A lone tryptophan sits in a largely helical binding site, among other hydrophobic side chains and several acidic ones. The site belongs to the target, a plasmid stabilization system protein from Opitutae, and the binder is a nanobody. Every structure and binding effect described here is predicted by computation, not measured.

Target sequence: MKKAVKIVPWVVSDDLQAIYDYHRCFSAEKAERILEEFDRIVALIELNPSLFHERDAGWRVYPFESGTYLLYYRELETMWLVAGVFHARRHPHWIRNLLGQRR

Starting nanobody: EVQLVESGGGLVQPGGSLRLSCAASGFRLKYARISWVRQAPGKGLEWVSYILGYNDDTNYADSVKGRFTISRDNSKNTLYLQMNSLRAEDTASYYCARFKARSDSYDVWGQGTLVTVSS

Computed backbone of the complex, before any changes:
Amino acid sequence: MKKAVKIVPWVVSDDLQAIYDYHRCFSAEKAERILEEFDRIVALIELNPSLFHERDAGWRVYPFESGTYLLYYRELETMWLVAGVFHARRHPHWIRNLLGQRR
Amino acid sequence: EVQLVESGGGLVQPGGSLRLSCAASGFRLKYARISWVRQAPGKGLEWVSYILGYNDDTNYADSVKGRFTISRDNSKNTLYLQMNSLRAEDTASYYCARFKARSDSYDVWGQGTLVTVSS
């Protein structure tokens, strides 16, 4: 059986909200497109979660919005977990620390 | 401009039902965590329920479990609270609020809508 894909609440209430709020200041249309692309990436992971190889200490990384944002997900015992969406310029140590807190 | 606007409050008899609405603008409810919070006359704020964006996970205060139902219509960008089996102690101003996890607080509030449960 395929494992379900779950999205950590922080992705919704923090990561995506901050990205949307930022881009809406310049273009509501772009802010909407970024969220639509997030939806498509989640659907892609649901269909083929192993598409991307592990790149960062057990995390798989999907770049989107021309590489501006990185979506982090990983396999757990009972599910695939989407645990973060971060700007690509964020320091990798900061990202790893934050992901460790978001189990 | 980010806004939440509640509506649907009013006077209702004990045992009755009422549905509150919360219209959102300037952001998408699908990608947000929104709560209903109420304040009885002369009392502090009491959390009632939340719905988490994307997953549609919901949670309720013990005082309203089984009687209240939170829901969201993404196409209308509107949040609802269906209140059944209303009691006098449900009398309060009801607010919807957007939760911001980074600050562990609500960053956008509606103006509130008054619900009065009285014979």
């Amino acid at each position: 059986m395929k494992k379900a894909v779950k999205i950590v609440p922080w992705v919704v209430s923090d990561d995506l909200q901050a990205i949307y709020d930022y881009h809406r200041c310049f273009s509501a249309e772009k802010a909407e497109r970024i969220l639509e692309e997030f939806d498509r990436i989640v659907a892609l992971i649901e269909l083929n979660p192993s598409l991307f190889h592990e790149r960062d200490a057990g995390w798989r990384v999907y770049p989107f919005e021309s590489g501006t944002y990185l979506l982090y997900y990983r396999e757990l015992e009972t599910m695939w977990l989407v645990a973060g969406v971060f700007h690509a310029r964020r320091h990798p140590h900061w990202i790893r620390n934050l992901l460790g807190q978001r189990r | 401009e980010v806004q939440l606007v509640e509506s649907g409050g009013g006077l209702v008899q004990p045992g009755g039902s009422l549905r509150l609405s919360c219209a959102a603008s300037g952001f998408r409810l699908k990608y947000a965590r929104i709560s209903w919070v109420r304040q009885a006359p002369g009392k502090g704020l009491e959390w009632v329920s939340y719905i988490l964006g994307y997953n549609d996970d919901t949670n309720y205060a013990d005082s309203v479990k089984g009687r209240f139902t939170i829901s969201r219509d993404n196409s209308k960008n509107t949040l609802y609270l269906q209140m059944n089996s209303l009691r006098a102690e449900d009398t309060a101003s009801y607010y919807c609020a957007r939760f911001k996890a980074r600050s562990d607080s609500y960053d956008v509030w509606g103006q509130g809508t008054l619900v009065t449960v009285s014979s």

Numbering is sequential along each chain, not by an antibody scheme. All substitutions are in the binder. Each variant is made from the working design, the best so far, and replaces it only by ranking higher.

## Positions 33 and 100

What does R33L/K100R do to the starting design? It is predicted to be neutral. In CDR3, R100 gains a salt bridge to target D14 and a hydrogen bond to the target S13 backbone. In CDR1, R33 only grazes target S13, and L33 only grazes P9, V12 and S13. The added polar contacts bring no net gain, perhaps because they must compete with water.

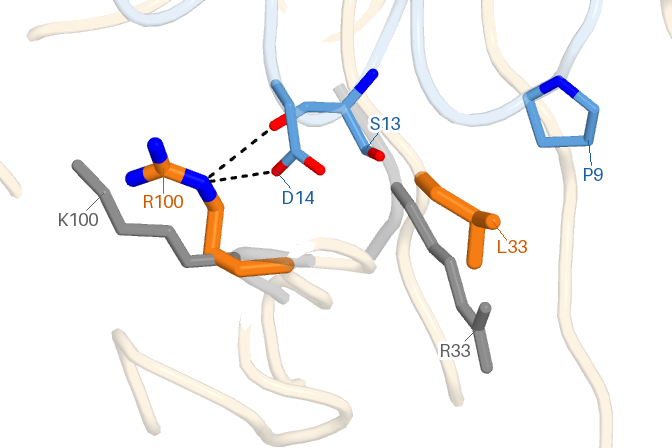
R33L/K100R near target P9, S13 and D14, with old side chains gray, new ones orange and target residues blue. These views use one predicted model apiece and draw its polar contacts as dashes; the text follows the consensus of the predictions, so the two can differ.

## Position 31

How does Y31Q fare in CDR1? Predicted affinity decreases, and no reliable pose emerges. Y31 lies against target L16, L35 and D39 and hydrogen-bonds to D39. Glutamine can also donate hydrogen bonds, but it lacks the ring that probably suits the two leucines.

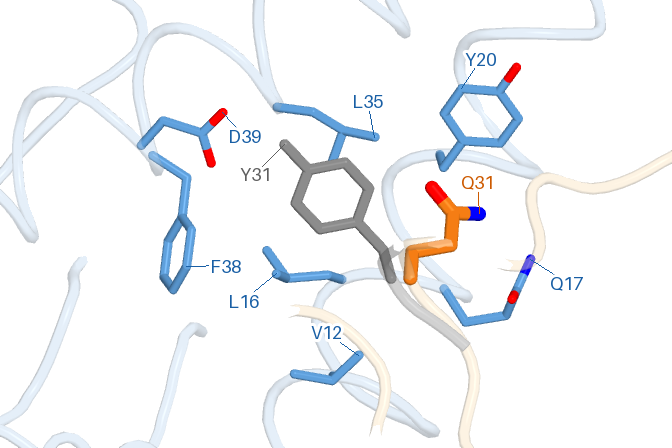
Y31Q near target L16, L35 and D39.

## Positions 98 and 99

What follows from R98N/F99I in CDR3? The pair is predicted to be deleterious, with an uncertain binding mode. R98 forms a salt bridge with target D21 and both packs against and hydrogen-bonds to Q17, while F99 just brushes target S13 and Q17. Short, uncharged asparagine is the likelier cause, though the two changes are not separated.

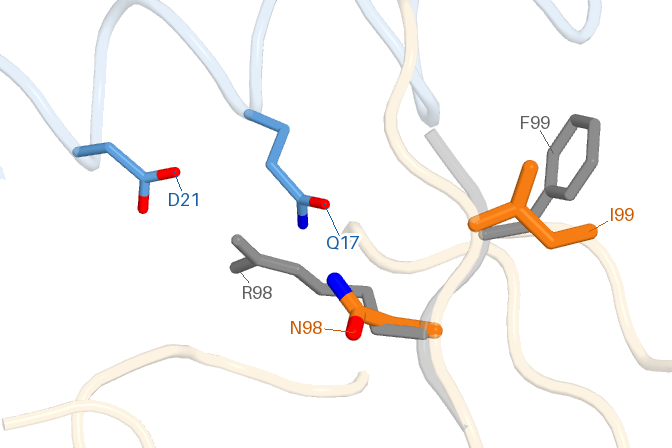
R98N/F99I laid onto the earlier pose, near target Q17 and D21.

## Positions 28 and 98

And R28L/R98K? This variant ranks lower and cannot be placed with confidence. It removes the CDR1 arginine that rests on target E32 and L35. Lysine keeps the charge at 98 but lacks arginine's broad guanidinium group, which may be needed to engage target Q17 and D21 together.

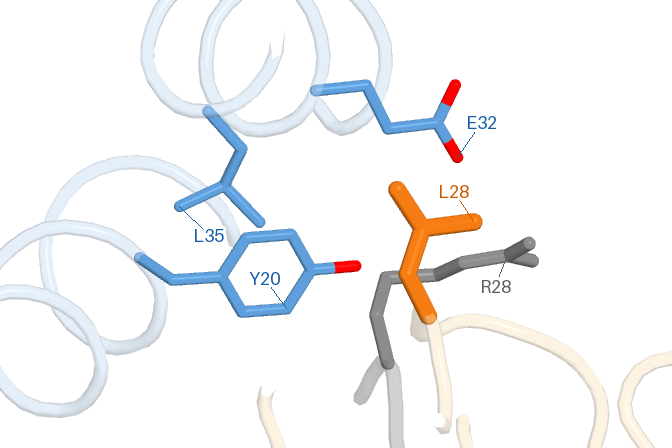
R28L, from R28L/R98K, near target Y20, E32 and L35.

## Positions 55 and 99

Does N55D/F99Y matter? It is predicted to be harmless, but no improvement. In CDR2, position 55 loses its hydrogen bond to the target I7 backbone, while binder D57 gains a salt bridge to target K6, possibly compensating. Y99 remains as marginal a contact as F99.

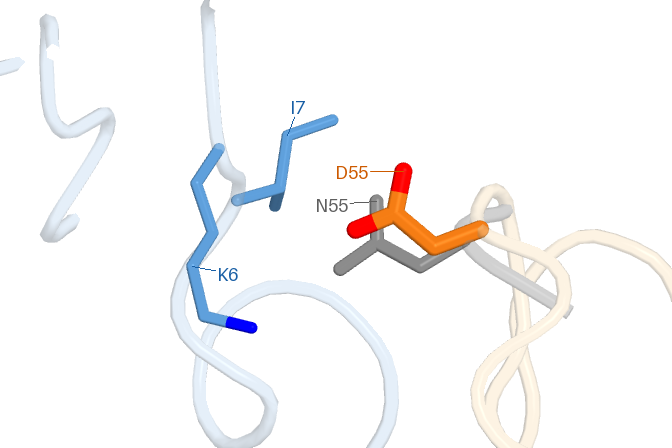
N55D, from N55D/F99Y, near target K6 and I7.

## Position 28

What about R28L alone? Predicted affinity is essentially unchanged. Leucine packs against target Y20 and E32 in place of E32 and L35, and the binder's F99 backbone gains a hydrogen bond to target Q17. This points to R98K as the damaging half of R28L/R98K.

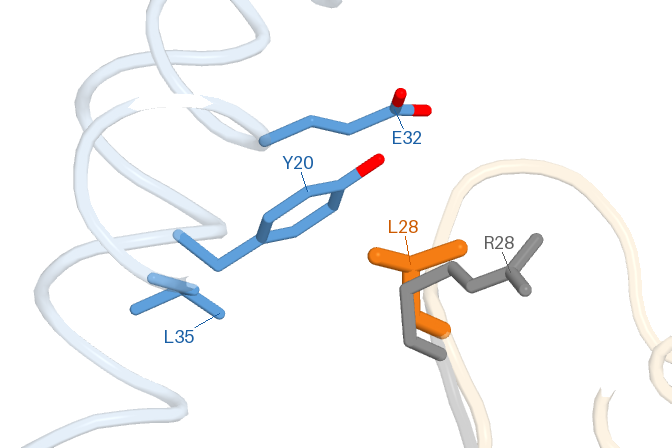
R28L near target Y20, E32 and L35.

## Positions 54 and 55

How does CDR2 respond to Y54T/N55A? The pair is computed to be unfavorable, and its pose is unreliable. Y54 covers target I7, F38, D39 and V42 and hydrogen-bonds to D39, a span threonine is probably too short to match. Alanine also lacks the amide of N55, but N55D/F99Y tolerated losing that residue's hydrogen bond, so suspicion falls on Y54T.

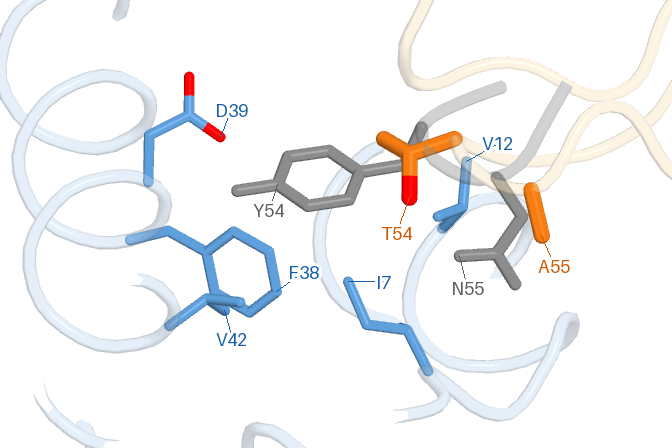
Y54T/N55A near target I7, F38, D39 and V42.

## Position 31

What is the effect of Y31L? It is predicted to be harmful, again without a trustworthy pose. Leucine is hydrophobic, like target L16 and L35, but cannot hydrogen-bond to D39 through its side chain. Together with Y31Q, this suggests that the site favors tyrosine's combination of ring and hydroxyl.

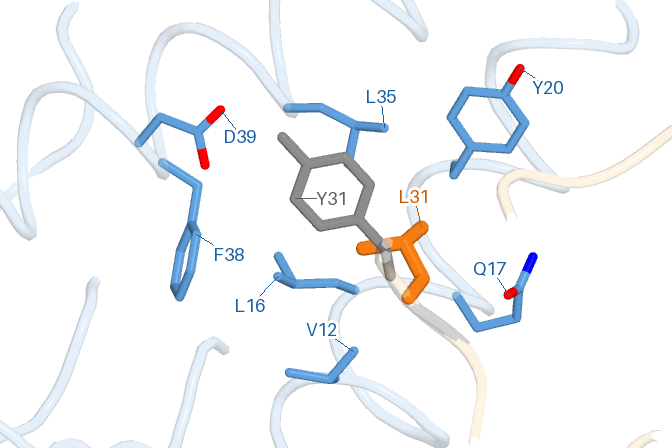
Y31L near target L16, L35 and D39.

## Positions 29 and 101

What happens with L29I/A101H? Predicted affinity increases greatly, and this becomes the working design. In CDR3, A101 touches only target W10, whereas H101 packs against P9 and W10 and hydrogen-bonds through its backbone to D14. Binder Y31 and Y54 gain packing on target V12, and Y31 a backbone hydrogen bond with S13, although binder R98 loses its hydrogen bond to Q17.

Histidine's ring plausibly covers the proline and tryptophan better than a methyl group does. Position 29 makes no steady contact before or after, but may contribute by shaping CDR1.

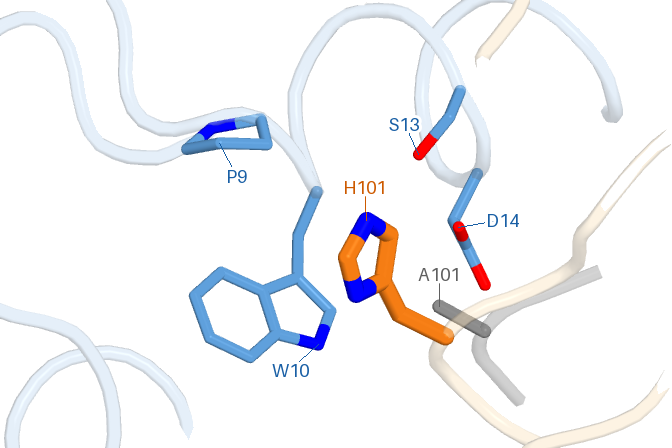
A101H, from L29I/A101H, near target P9, W10 and D14.

## Positions 28 and 30

How does R28Y/K30R compare? It ranks far lower. Y28 trades arginine's contact with target L35 for packing on Y20 and E32 and a hydrogen bond to E32. R30 keeps the salt bridge that K30 makes with target D39. These contacts do not explain the drop.

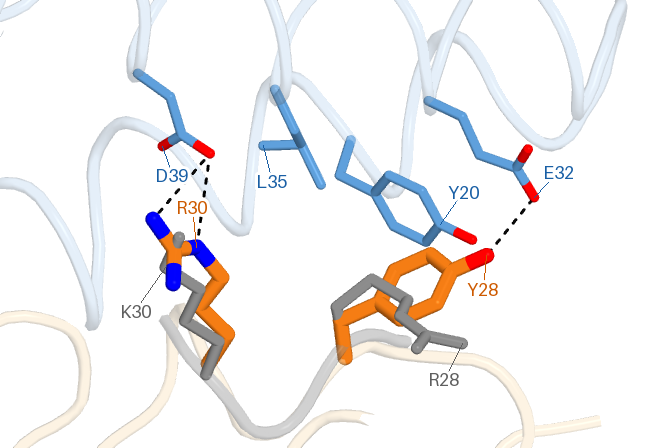
R28Y/K30R near target Y20, E32, L35 and D39.

## Position 102

What does the CDR3 charge reversal R102E bring? It is predicted to be beneficial and is carried forward. The binder's arginine forms a salt bridge with target D15 but lies near the target's own R102. Glutamate pairs with that target arginine instead, keeping the backbone hydrogen bond to D14. The exchange apparently outweighs the new repulsion from target D14 and D15.

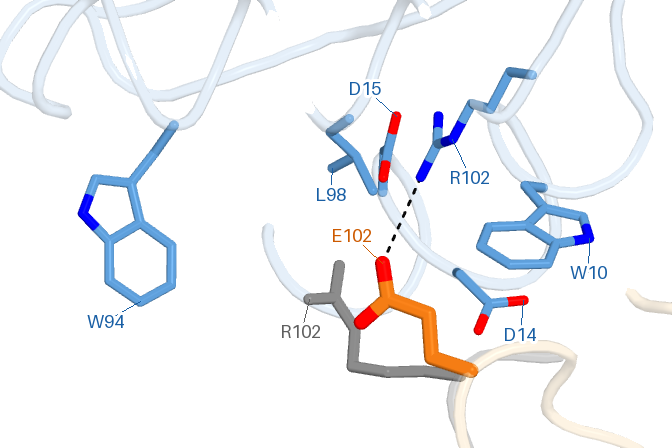
R102E near target D14, D15 and R102.

## Positions 33 and 52

Where does R33I/L52N land? It ranks higher, and both substitutions join the working design. I33 packs against target P9, W10 and S13, where arginine hardly touched S13, while N52 in CDR2 loosens leucine's contact with P9. Binder F99 now meets target W10, and G26 and R98 regain hydrogen bonds to target R24 and Q17. Binder R28 and Y31 give up some contacts.

A branched hydrophobic side chain plausibly suits the P9 and W10 surface. Shape or context may matter too, since L33 only skimmed this region, and the share due to L52N is unknown.

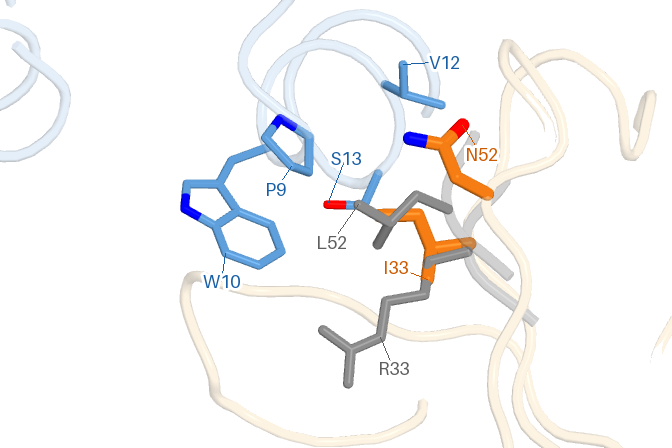
R33I/L52N near target P9, W10, V12 and S13.

## Positions 27 and 99

What comes of F27W/F99M? Predicted affinity decreases. W27 in CDR1 rests on target Y20 as phenylalanine did, but M99 leaves target W10. Binder I33 also loses W10, and the G26 and R98 hydrogen bonds disappear. Either the bulkier ring at 27 or the missing ring at 99 could be responsible.

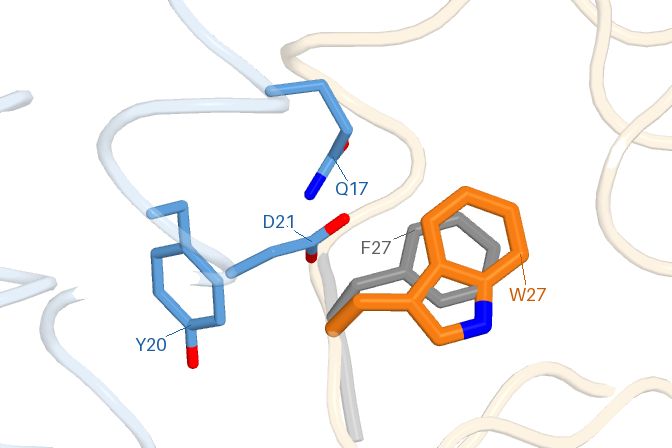
F27W, from F27W/F99M, near target Q17, Y20 and D21.

## Positions 33 and 34

How about I33V/I34L in CDR1? The pair is predicted to be strongly deleterious. One carbon shorter, V33 keeps target S13 but loses P9 and W10, and binder F99 loses W10 too. New contacts from binder H101 to target P9 and S13 evidently do not compensate. Position 34 has no steady target contact, though L34 could disturb the binder's own packing.

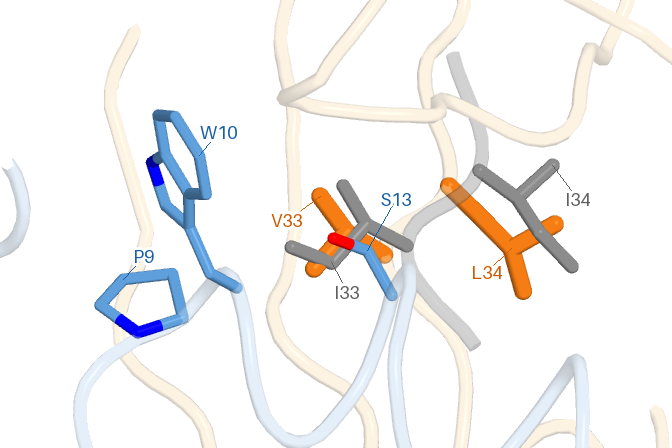
I33V/I34L near target P9, W10 and S13.

## Positions 31 and 99

What is predicted for Y31A/F99A? Affinity is predicted to decrease sharply. A31 still touches target L35 but loses both packing and the hydrogen bond with D39. Neither A99 nor binder I33 reaches target W10. Two separate patches are weakened, which probably outweighs new contacts from binder R28 and K100.

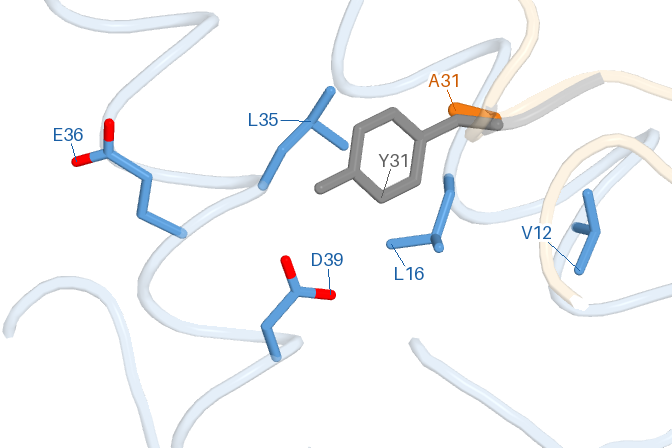
Y31A, from Y31A/F99A, near target L16, L35 and D39.

## Positions 33 and 102

How does I33V/E102F turn out? It is computed to be highly unfavorable. V33 again retains only target S13, and binder F99 again loses W10. F102 preserves the backbone hydrogen bond to target D14 and removes a like-charge contact, yet the variant suffers. The repeated pattern implicates I33V, although it is never tested alone.

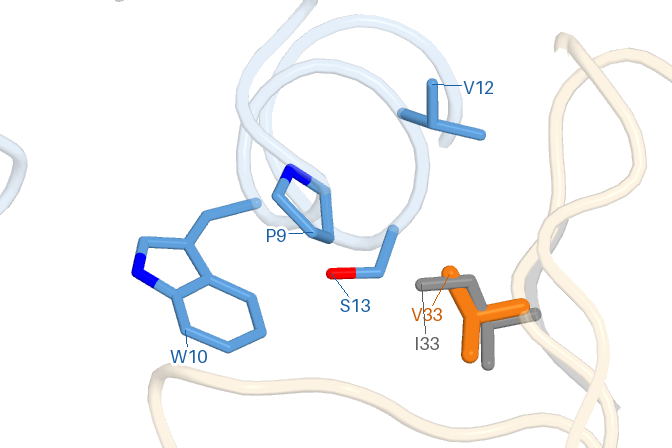
I33V, from I33V/E102F, near target P9, W10 and S13.

## Position 98

What does R98H do? It is predicted to be very harmful, and the pose is uncertain. Histidine is shorter and mostly uncharged at neutral pH, so it is unlikely to reproduce arginine's bonds to target Q17 and D21. The variants carrying asparagine or lysine here fit the same reading.

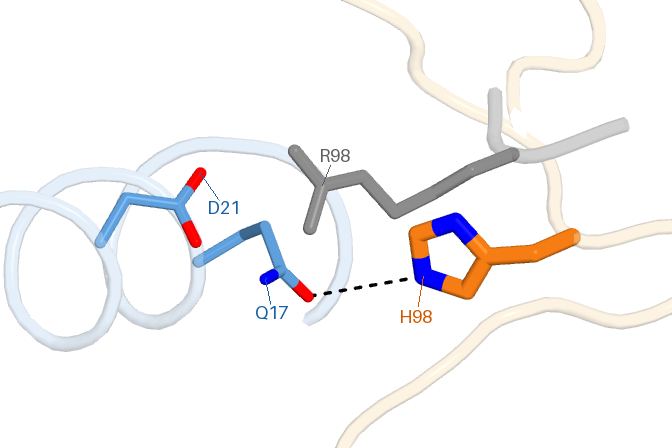
R98H near target Q17 and D21.

## Positions 31 and 54

What results from Y31G/Y54V? The variant ranks much lower, with no dependable pose. Both tyrosine hydroxyls that bond to target D39 are gone, along with the rings covering I7, V12, L35 and F38. Glycine and valine are probably too small to replace that packing.

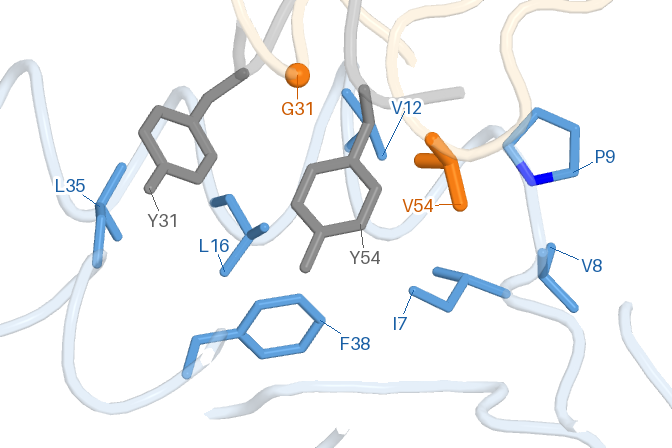
Y31G/Y54V laid onto the earlier pose, near target I7, V12, L35 and F38.

## The resulting design

The best design carries L29I/R33I/L52N/A101H/R102E. It ranks far higher than the start, and its interface is predicted with confidence.

Final nanobody: EVQLVESGGGLVQPGGSLRLSCAASGFRIKYAIISWVRQAPGKGLEWVSYINGYNDDTNYADSVKGRFTISRDNSKNTLYLQMNSLRAEDTASYYCARFKHESDSYDVWGQGTLVTVSS

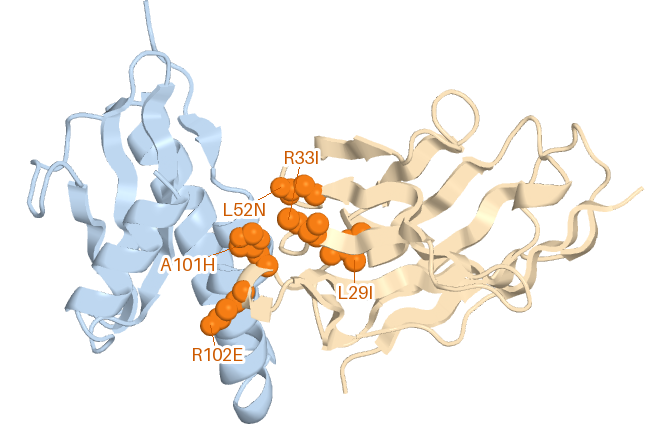
The final complex, with the target pale blue, the binder pale orange and side chains that differ from the start as orange spheres.

For this target, the predictions favor tyrosines at binder positions 31 and 54, packing on hydrophobic residues while hydrogen-bonding to target D39, which binder K30 also engages. They favor arginine at 98, spanning target Q17 and D21. Around target W10, they favor isoleucine at 33 and rings at 99 and 101, though these preferences come from paired substitutions. Glutamate outranks arginine at 102, but its salt bridge is absent from the final model, so the reason is tentative.

Binder positions 28 and 55 appear to allow some variation. The predictions argue against replacing either tyrosine or R98, shortening I33, adopting R28Y/K30R, or assuming that an extra salt bridge will improve binding.